A helical minibinder and its variants against an IraD/Gp25-like protein

The starting design was a 65-residue minibinder that laid two helices against an IraD/Gp25-like domain-containing protein from Actinomycetes. All structures and binding changes described here were predicted by computation, and none was observed experimentally.

Target sequence: MIRHDYAFPLRVDVGAGQVARAPYPEHVNQLVHQLLLTSPGERVNLPTFGCGLRRLVFAPQSDALVATVTMQVQQALATWLADQVHLERVDVLAGSDPSNGLDEGTLLVTVTYTLVETQTLSTLAVQVS

Starting binder sequence: SKEELEWLKREFEETIEGIEKGIYYLKNEKLSKELRRLTLEALKDNIKYLEKVMEEIIEEIKKEQ

Folding the sequences together gives this model.
Amino acid sequence: MIRHDYAFPLRVDVGAGQVARAPYPEHVNQLVHQLLLTSPGERVNLPTFGCGLRRLVFAPQSDALVATVTMQVQQALATWLADQVHLERVDVLAGSDPSNGLDEGTLLVTVTYTLVETQTLSTLAVQVS
Amino acid sequence: SKEELEWLKREFEETIEGIEKGIYYLKNEKLSKELRRLTLEALKDNIKYLEKVMEEIIEEIKKEQ
């Protein structure tokens, strides 16, 4: 039953010894990090890979921003890591709000997700600019 | 399987919650023009995802008949 197709080619591409030796949770964490930092069109050989977070780096801090980033992250994870992660929470700090202590034109996006295979929580902070 | 259905139902419900929040903010807050545009774009993408999840639920139910 094939809804478990891995949409993430990295595991296939590096199924040689390097990835087989890395702990799976750390490997998935690295893949999520790459997915969230990459904009669609940035990879020539995989132009749909990525997430649209760079389009939001100048948005003002608001609950609406958090909701929109959450939807963007949800869609990206569903497209590329559908059977491997379940999104639990997204926290967003916008650089446009000086009280957040970030450079203007940045977002700090903290993603909490469950690894489906191990049923463990992982948290990842990504700075997008 | 029953576990697969529970997974898909959770995805469906949580995707609906995200869509509902997006609609709420579009109706009830003044968003900048750019944030409004990006919110609408994200809503469209998540609605398409919801359709995919629903199709997978239907397929899973058929397998159990």

The binder's second helix ran along a helical face of the target, from target Arg55 and Leu56 past Thr68 and Met71 to Ala78. Its first helix reached target Gln74 and the strand residue His86. Each later design made one binder mutation in the running best, initially the starting design.

The first design changed Glu14 to Tyr in the first helix, where the glutamate had hydrogen-bonded to target His86. Predicted binding moved sharply upward, and this became the running best. The tyrosine rested against target Thr70, Gln74 and Leu87, suggesting that a ring spanning helix and strand was worth more than an exposed hydrogen bond. Binder Glu56 also gained a hydrogen bond to the backbone of target Arg3.

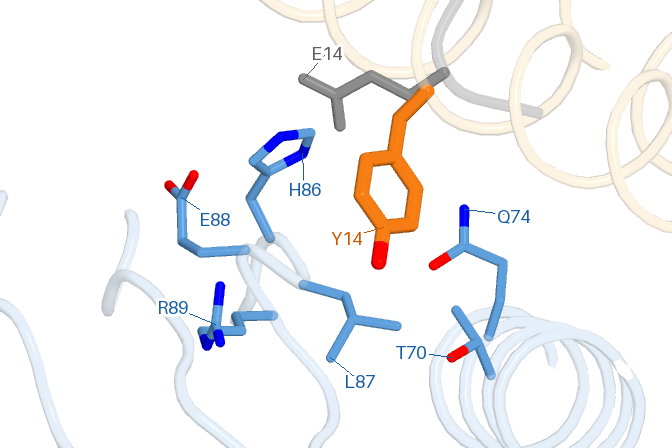
Glu14 to Tyr, with the old side chain in gray, the new one in orange, and target residues including Thr70, Gln74, His86 and Leu87 in blue. Only one of the repeated predictions is pictured each time, with dashes for its possible hydrogen bonds; the text goes by what most predictions agree on, which may be fewer bonds.

Glu34, which grazed target Arg55 from the second helix, was changed to Arg. For this variant, predicted affinity stayed about level with the running best, and the mutation was not kept. The arginine hydrogen-bonded to the backbone of target Arg55 but brought two positive charges together, effects that may have cancelled.

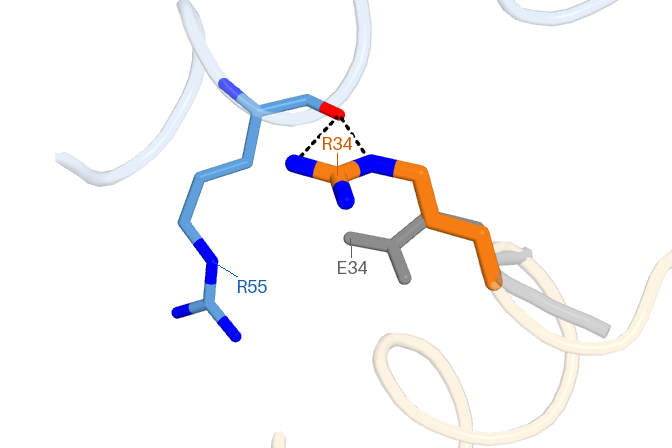
Glu34 to Arg, beside target Arg55.

Leu35 to Ile altered a second-helix residue that nestled against target Ala64, Leu65 and Thr68. The variant's computed affinity came out far behind the running best, so leucine stayed. The binder could no longer be placed reliably on the target. Isoleucine is the same size but branches nearer the backbone, so this patch probably depended on shape as well as hydrophobicity.

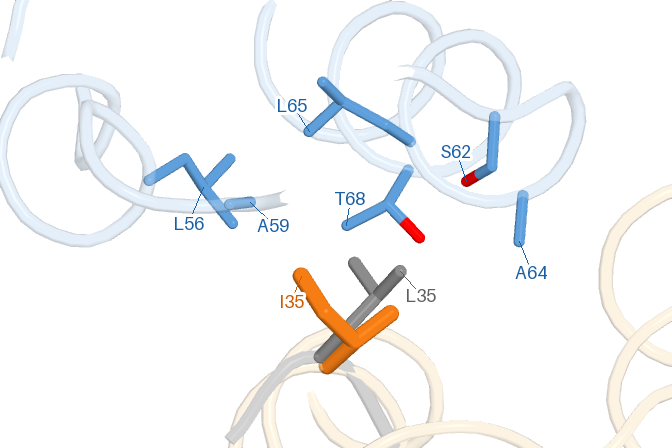
Leu35 to Ile, with target Ala64, Leu65 and Thr68.

Glu41 to Leu replaced the second-helix partner in a salt bridge with target Arg55. The prediction placed it below the running best, and it was dropped. Leucine found no lasting contact with the target. Binder Glu34 paired with target Arg55 instead, but apparently did not make up for the original bridge.

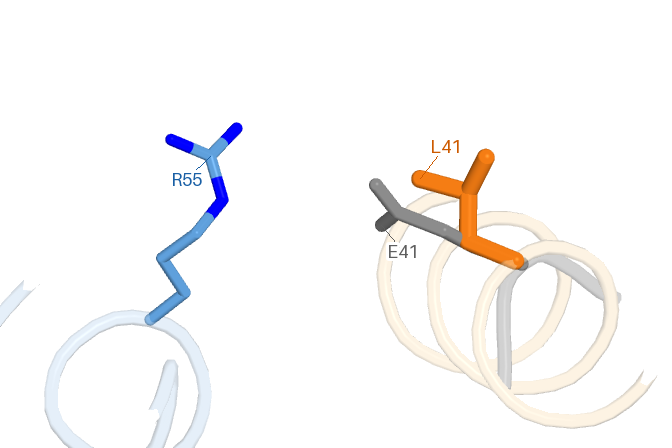
Glu41 to Leu, near target Arg55.

Gly18, in the first helix and only just in contact with target Met71, was changed to Asn. The mutation was predicted to improve binding and joined Tyr14 in the running best. Asparagine merely brushed target Thr70, Met71 and Gln74, and binder Glu56 lost its contacts with target Ile2 and Arg3, so the contacts did not clearly explain the gain. Replacing a flexible glycine may have steadied the helix.

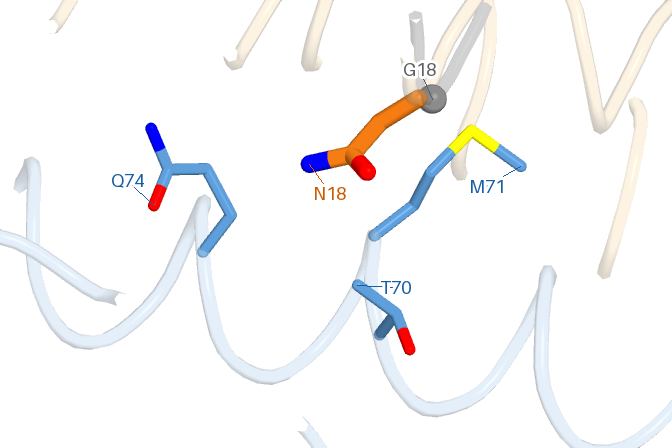
Gly18 to Asn, with target Thr70, Met71 and Gln74.

Asn46 to Tyr changed a second-helix residue that lay against target Met71 and hydrogen-bonded to its backbone. Judged against the running best, the modelled hold was much looser, and Asn46 was retained. Tyrosine touched target Met71, Gln74 and Gln75 and hydrogen-bonded to Gln74, but the backbone bond was gone. New hydrogen bonds appeared elsewhere, while that from binder Glu11 to target His86 disappeared. The bulky ring probably disturbed a close fit that the short amide allowed.

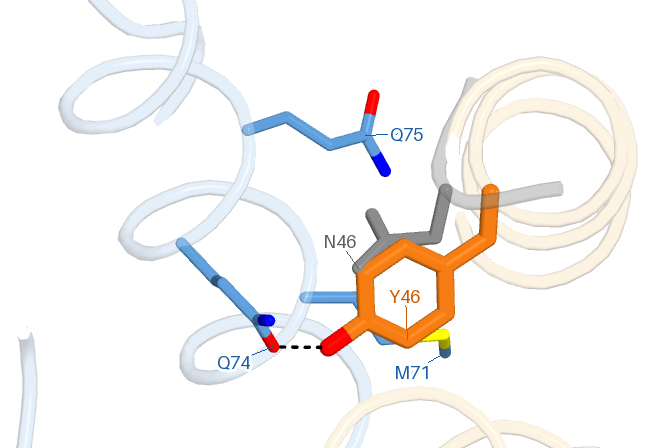
Asn46 to Tyr, with target Met71, Gln74 and Gln75.

Thr39, a second-helix residue hydrogen-bonded to target Thr68, was changed to Arg. Predicted binding went steeply downward, leaving the running best unchanged. No dependable bound arrangement emerged. A long, charged side chain likely could not fit where the small threonine had met the target helix.

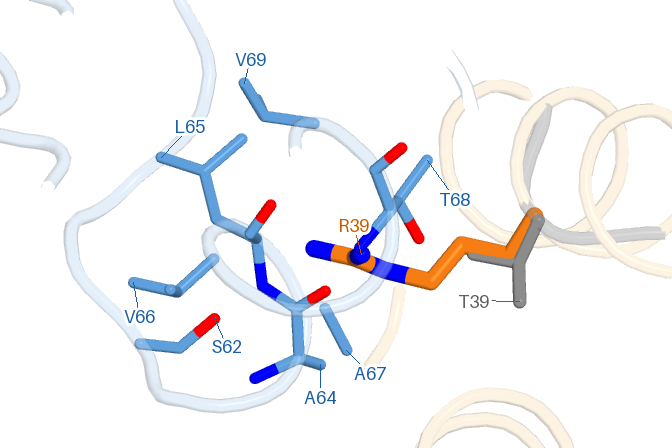
Thr39 to Arg, overlaid on the earlier design's pose, with target Leu65, Ala67 and Thr68.

Tyr49 to Phe removed the hydroxyl from a second-helix ring that leaned on target Ala78. For this variant, expected affinity fell relative to the running best, and tyrosine was kept. Phenylalanine still met target Ala78 and also reached Gln74, but binder Glu11 lost its hydrogen bond to that glutamine and binder Tyr14 lost its packing against it. The cost may therefore have come indirectly, through these neighbors.

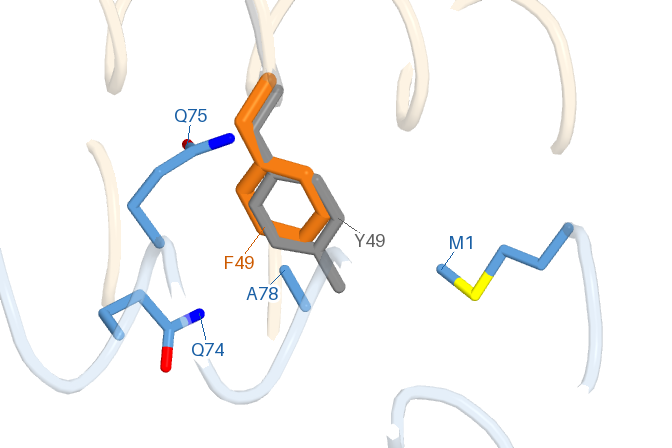
Tyr49 to Phe, with target Gln74, Gln75 and Ala78.

Glu34 to Asp shortened the acidic side chain that skimmed target Arg55. Its predicted affinity came out roughly even with the running best, which stood. Aspartate made no persistent target contact. Since neither shortening nor charge reversal had mattered much, binder position 34 appeared peripheral.

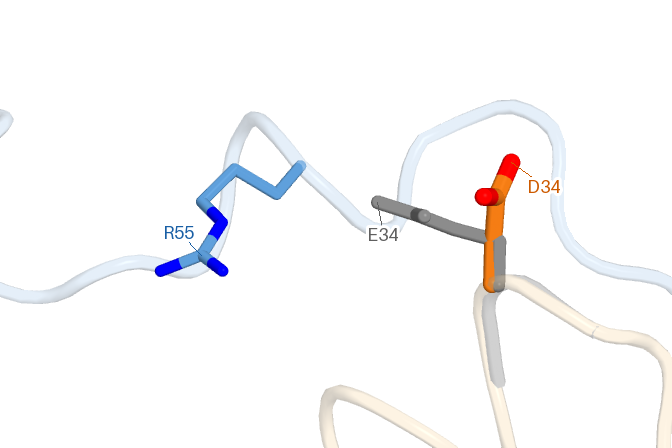
Glu34 to Asp, beside target Arg55.

Tyr14, which in the running best lay against target Gln74, Leu87 and Glu88, was changed to Arg. The computation put this design far below the running best, and it was set aside. Arginine hydrogen-bonded to the backbone of target Leu87 but did not reproduce the packing. The hydrogen bonds from binder Glu11 to target His86 and from binder Asn46 to target Met71 were also lost. The ring's flat surface probably mattered more than a new polar link.

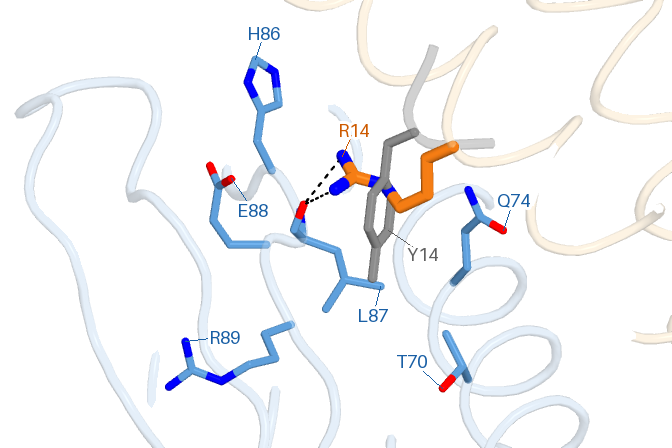
Tyr14 to Arg, with target Gln74, His86, Leu87 and Glu88.

Ile16 to Ala trimmed a first-helix residue that had no sustained contact with the target. By the prediction, it improved binding, and it was carried forward with Tyr14 and Asn18. Alanine did not engage the target either, so the contacts offered no explanation. Its strong preference for helices, or a small change in how the binder's helices packed together, may have helped.

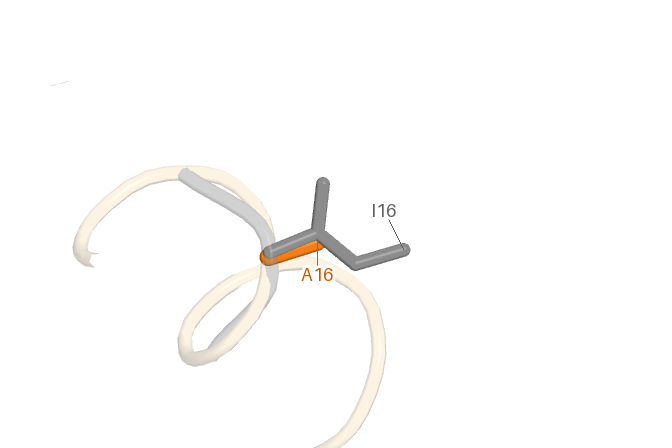
Ile16 to Ala, with no target residue near enough to be drawn.

Ala42 to Leu enlarged a second-helix residue seated against target Met71. Compared with the running best, the predicted grip was far looser, so alanine remained. Leucine reached target Thr68 and Gln72 as well as Met71, while binder Leu38 exchanged its contact with target Arg55 for one with Thr68. The added bulk probably shifted a closely seated helix, outweighing the wider contact.

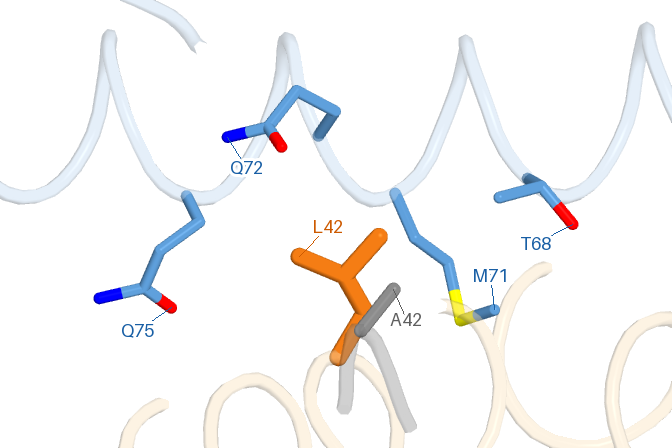
Ala42 to Leu, with target Thr68, Met71, Gln72 and Gln75.

Tyr14 to Trp put a larger ring at the first-helix site that covered target Gln74, Leu87 and Glu88. Computed binding shifted strongly downward, and Tyr14 was kept. Tryptophan touched target Thr70, Leu87 and Glu88 but not Gln74. Binder Trp7 left target Thr114 and Gln119 and replaced binder Glu11 as a hydrogen-bonding partner of target His86. Aromatic character alone seemed insufficient, with tyrosine's dimensions likely suiting its surroundings better.

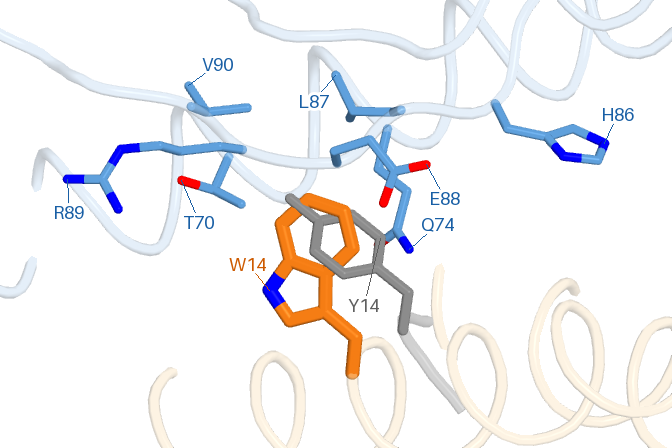
Tyr14 to Trp, with target Thr70, Gln74, Leu87 and Glu88.

Ala42, the small second-helix residue against target Met71, was next changed to Glu. For this variant, modelled affinity fell far below the running best, and it was discarded. Its position on the target was uncertain. As with leucine, size was a likely problem, here compounded by the cost of burying a charge beside methionine.

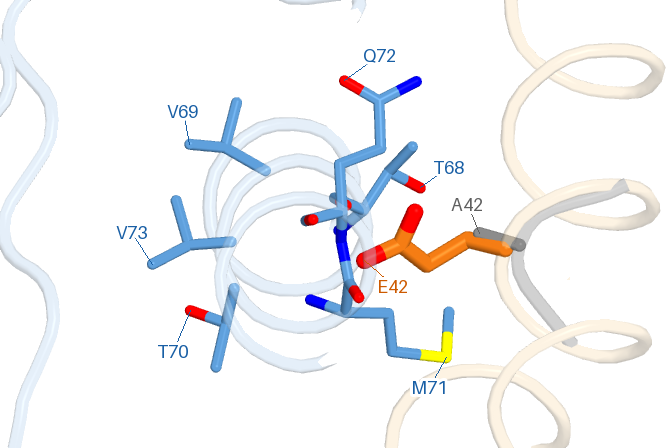
Ala42 to Glu, overlaid on the earlier design's pose, with target Thr68, Met71 and Gln72.

Leu43 to Gln put a polar side chain at another second-helix contact with target Met71. Its predicted affinity came out a long way behind the running best, which kept leucine. Glutamine still touched target Met71, although binder Leu35 lost contact with target Leu65. An amide was probably a poor substitute for a hydrocarbon surface against the methionine.

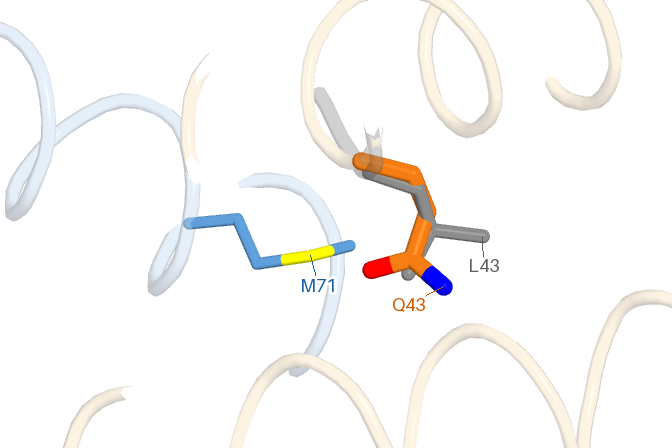
Leu43 to Gln, beside target Met71.

Leu31, in the loop between the binder's helices and lightly touching target Ala64, was changed to Pro. The prediction placed it about level with the running best, and it was not adopted. Proline made similarly faint contact, while binder Glu29 gained hydrogen bonds to the backbone of target Asp63 and Ala64. The loop seemed to tolerate a rigid residue without net benefit.

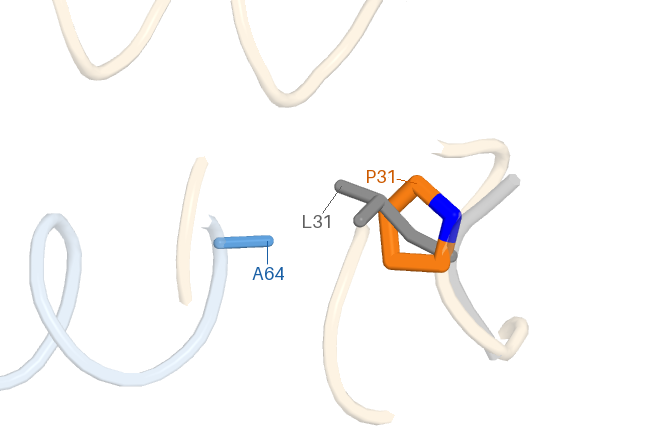
Leu31 to Pro, near target Ala64.

Thr15 to Ser removed a methyl group from a first-helix residue that hydrogen-bonded to target Gln74. The mutation was predicted to impair binding severely and was not kept. Serine retained a hydroxyl but hardly reached that glutamine. Binder Trp7 also lost its packing with target Thr114 and Gln119, and binder Glu11 its bond to target His86. Threonine's methyl group may have held the hydroxyl in position for bonding.

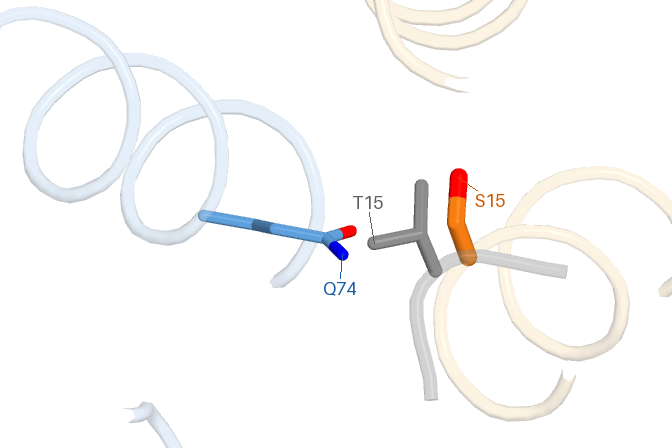
Thr15 to Ser, beside target Gln74.

Leu35 to Ala cut back the second-helix side chain that now sat against target Leu65 and Thr68. Judged against the running best, the expected hold was much looser, and leucine again stayed. The complex could not be modelled with confidence. Alanine presumably left the patch unfilled, which, together with the isoleucine result, suggested a need for both leucine's reach and its shape.

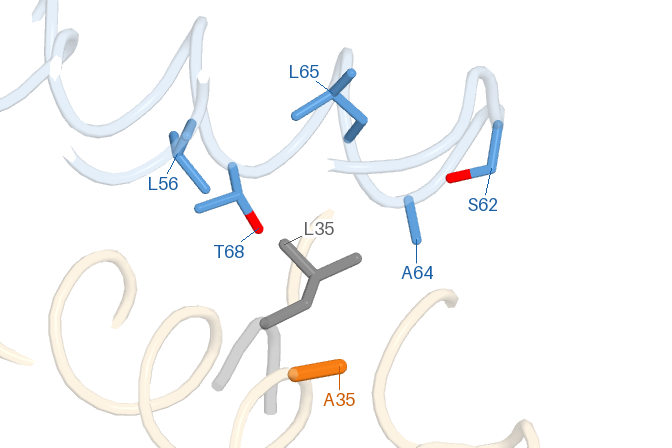
Leu35 to Ala, overlaid on the earlier design's pose, with target Leu56, Leu65 and Thr68.

The best design overall combined Glu14 to Tyr, Gly18 to Asn and Ile16 to Ala. It ranked far above the starting design in predicted binding, and its interface was modelled with confidence.

Final binder sequence: SKEELEWLKREFEYTAENIEKGIYYLKNEKLSKELRRLTLEALKDNIKYLEKVMEEIIEEIKKEQ

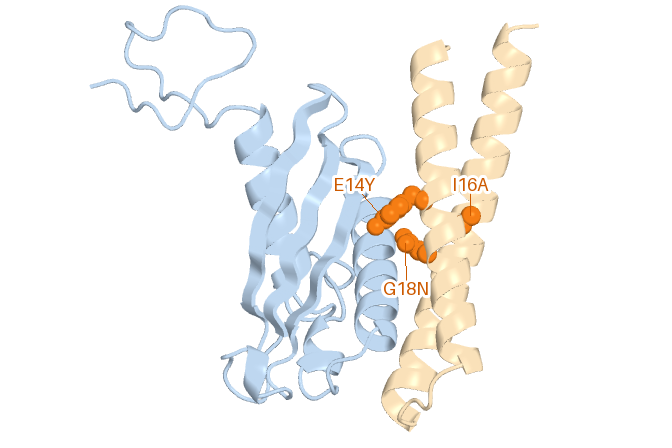
The whole final complex, with the target in pale blue, the binder in pale orange and the side chains that differ from the start as orange spheres.

On the binder's first helix, the predictions favored tyrosine at position 14, lying across target Gln74, Leu87 and Glu88, and threonine at 15, hydrogen-bonded to target Gln74. Several poorer variants lost the bonds from binder Glu11 to target Gln74 or His86, or the packing of binder Trp7, although neither position was mutated itself. Asparagine at 18 and alanine at 16 were preferred despite little or no contact, possibly because they supported the helix.

On the second helix, the predictions favored leucine at 35 against target Leu65 and Thr68, and a small hydrogen-bonding threonine at 39. Target Met71 was best served by a small alanine at binder position 42, a hydrophobic leucine at 43 and a backbone-bonding asparagine at 46. Glutamate at 41, paired with target Arg55, and tyrosine at 49, against target Ala78, completed this face, while binder positions 31 and 34 tolerated the changes tried. The predictions argued against bulk or charge at 39 and 42, a large ring at 46, polarity at 43 and loss of the acid at 41. Even close chemical relatives were disfavored at 14, 15, 35 and 49.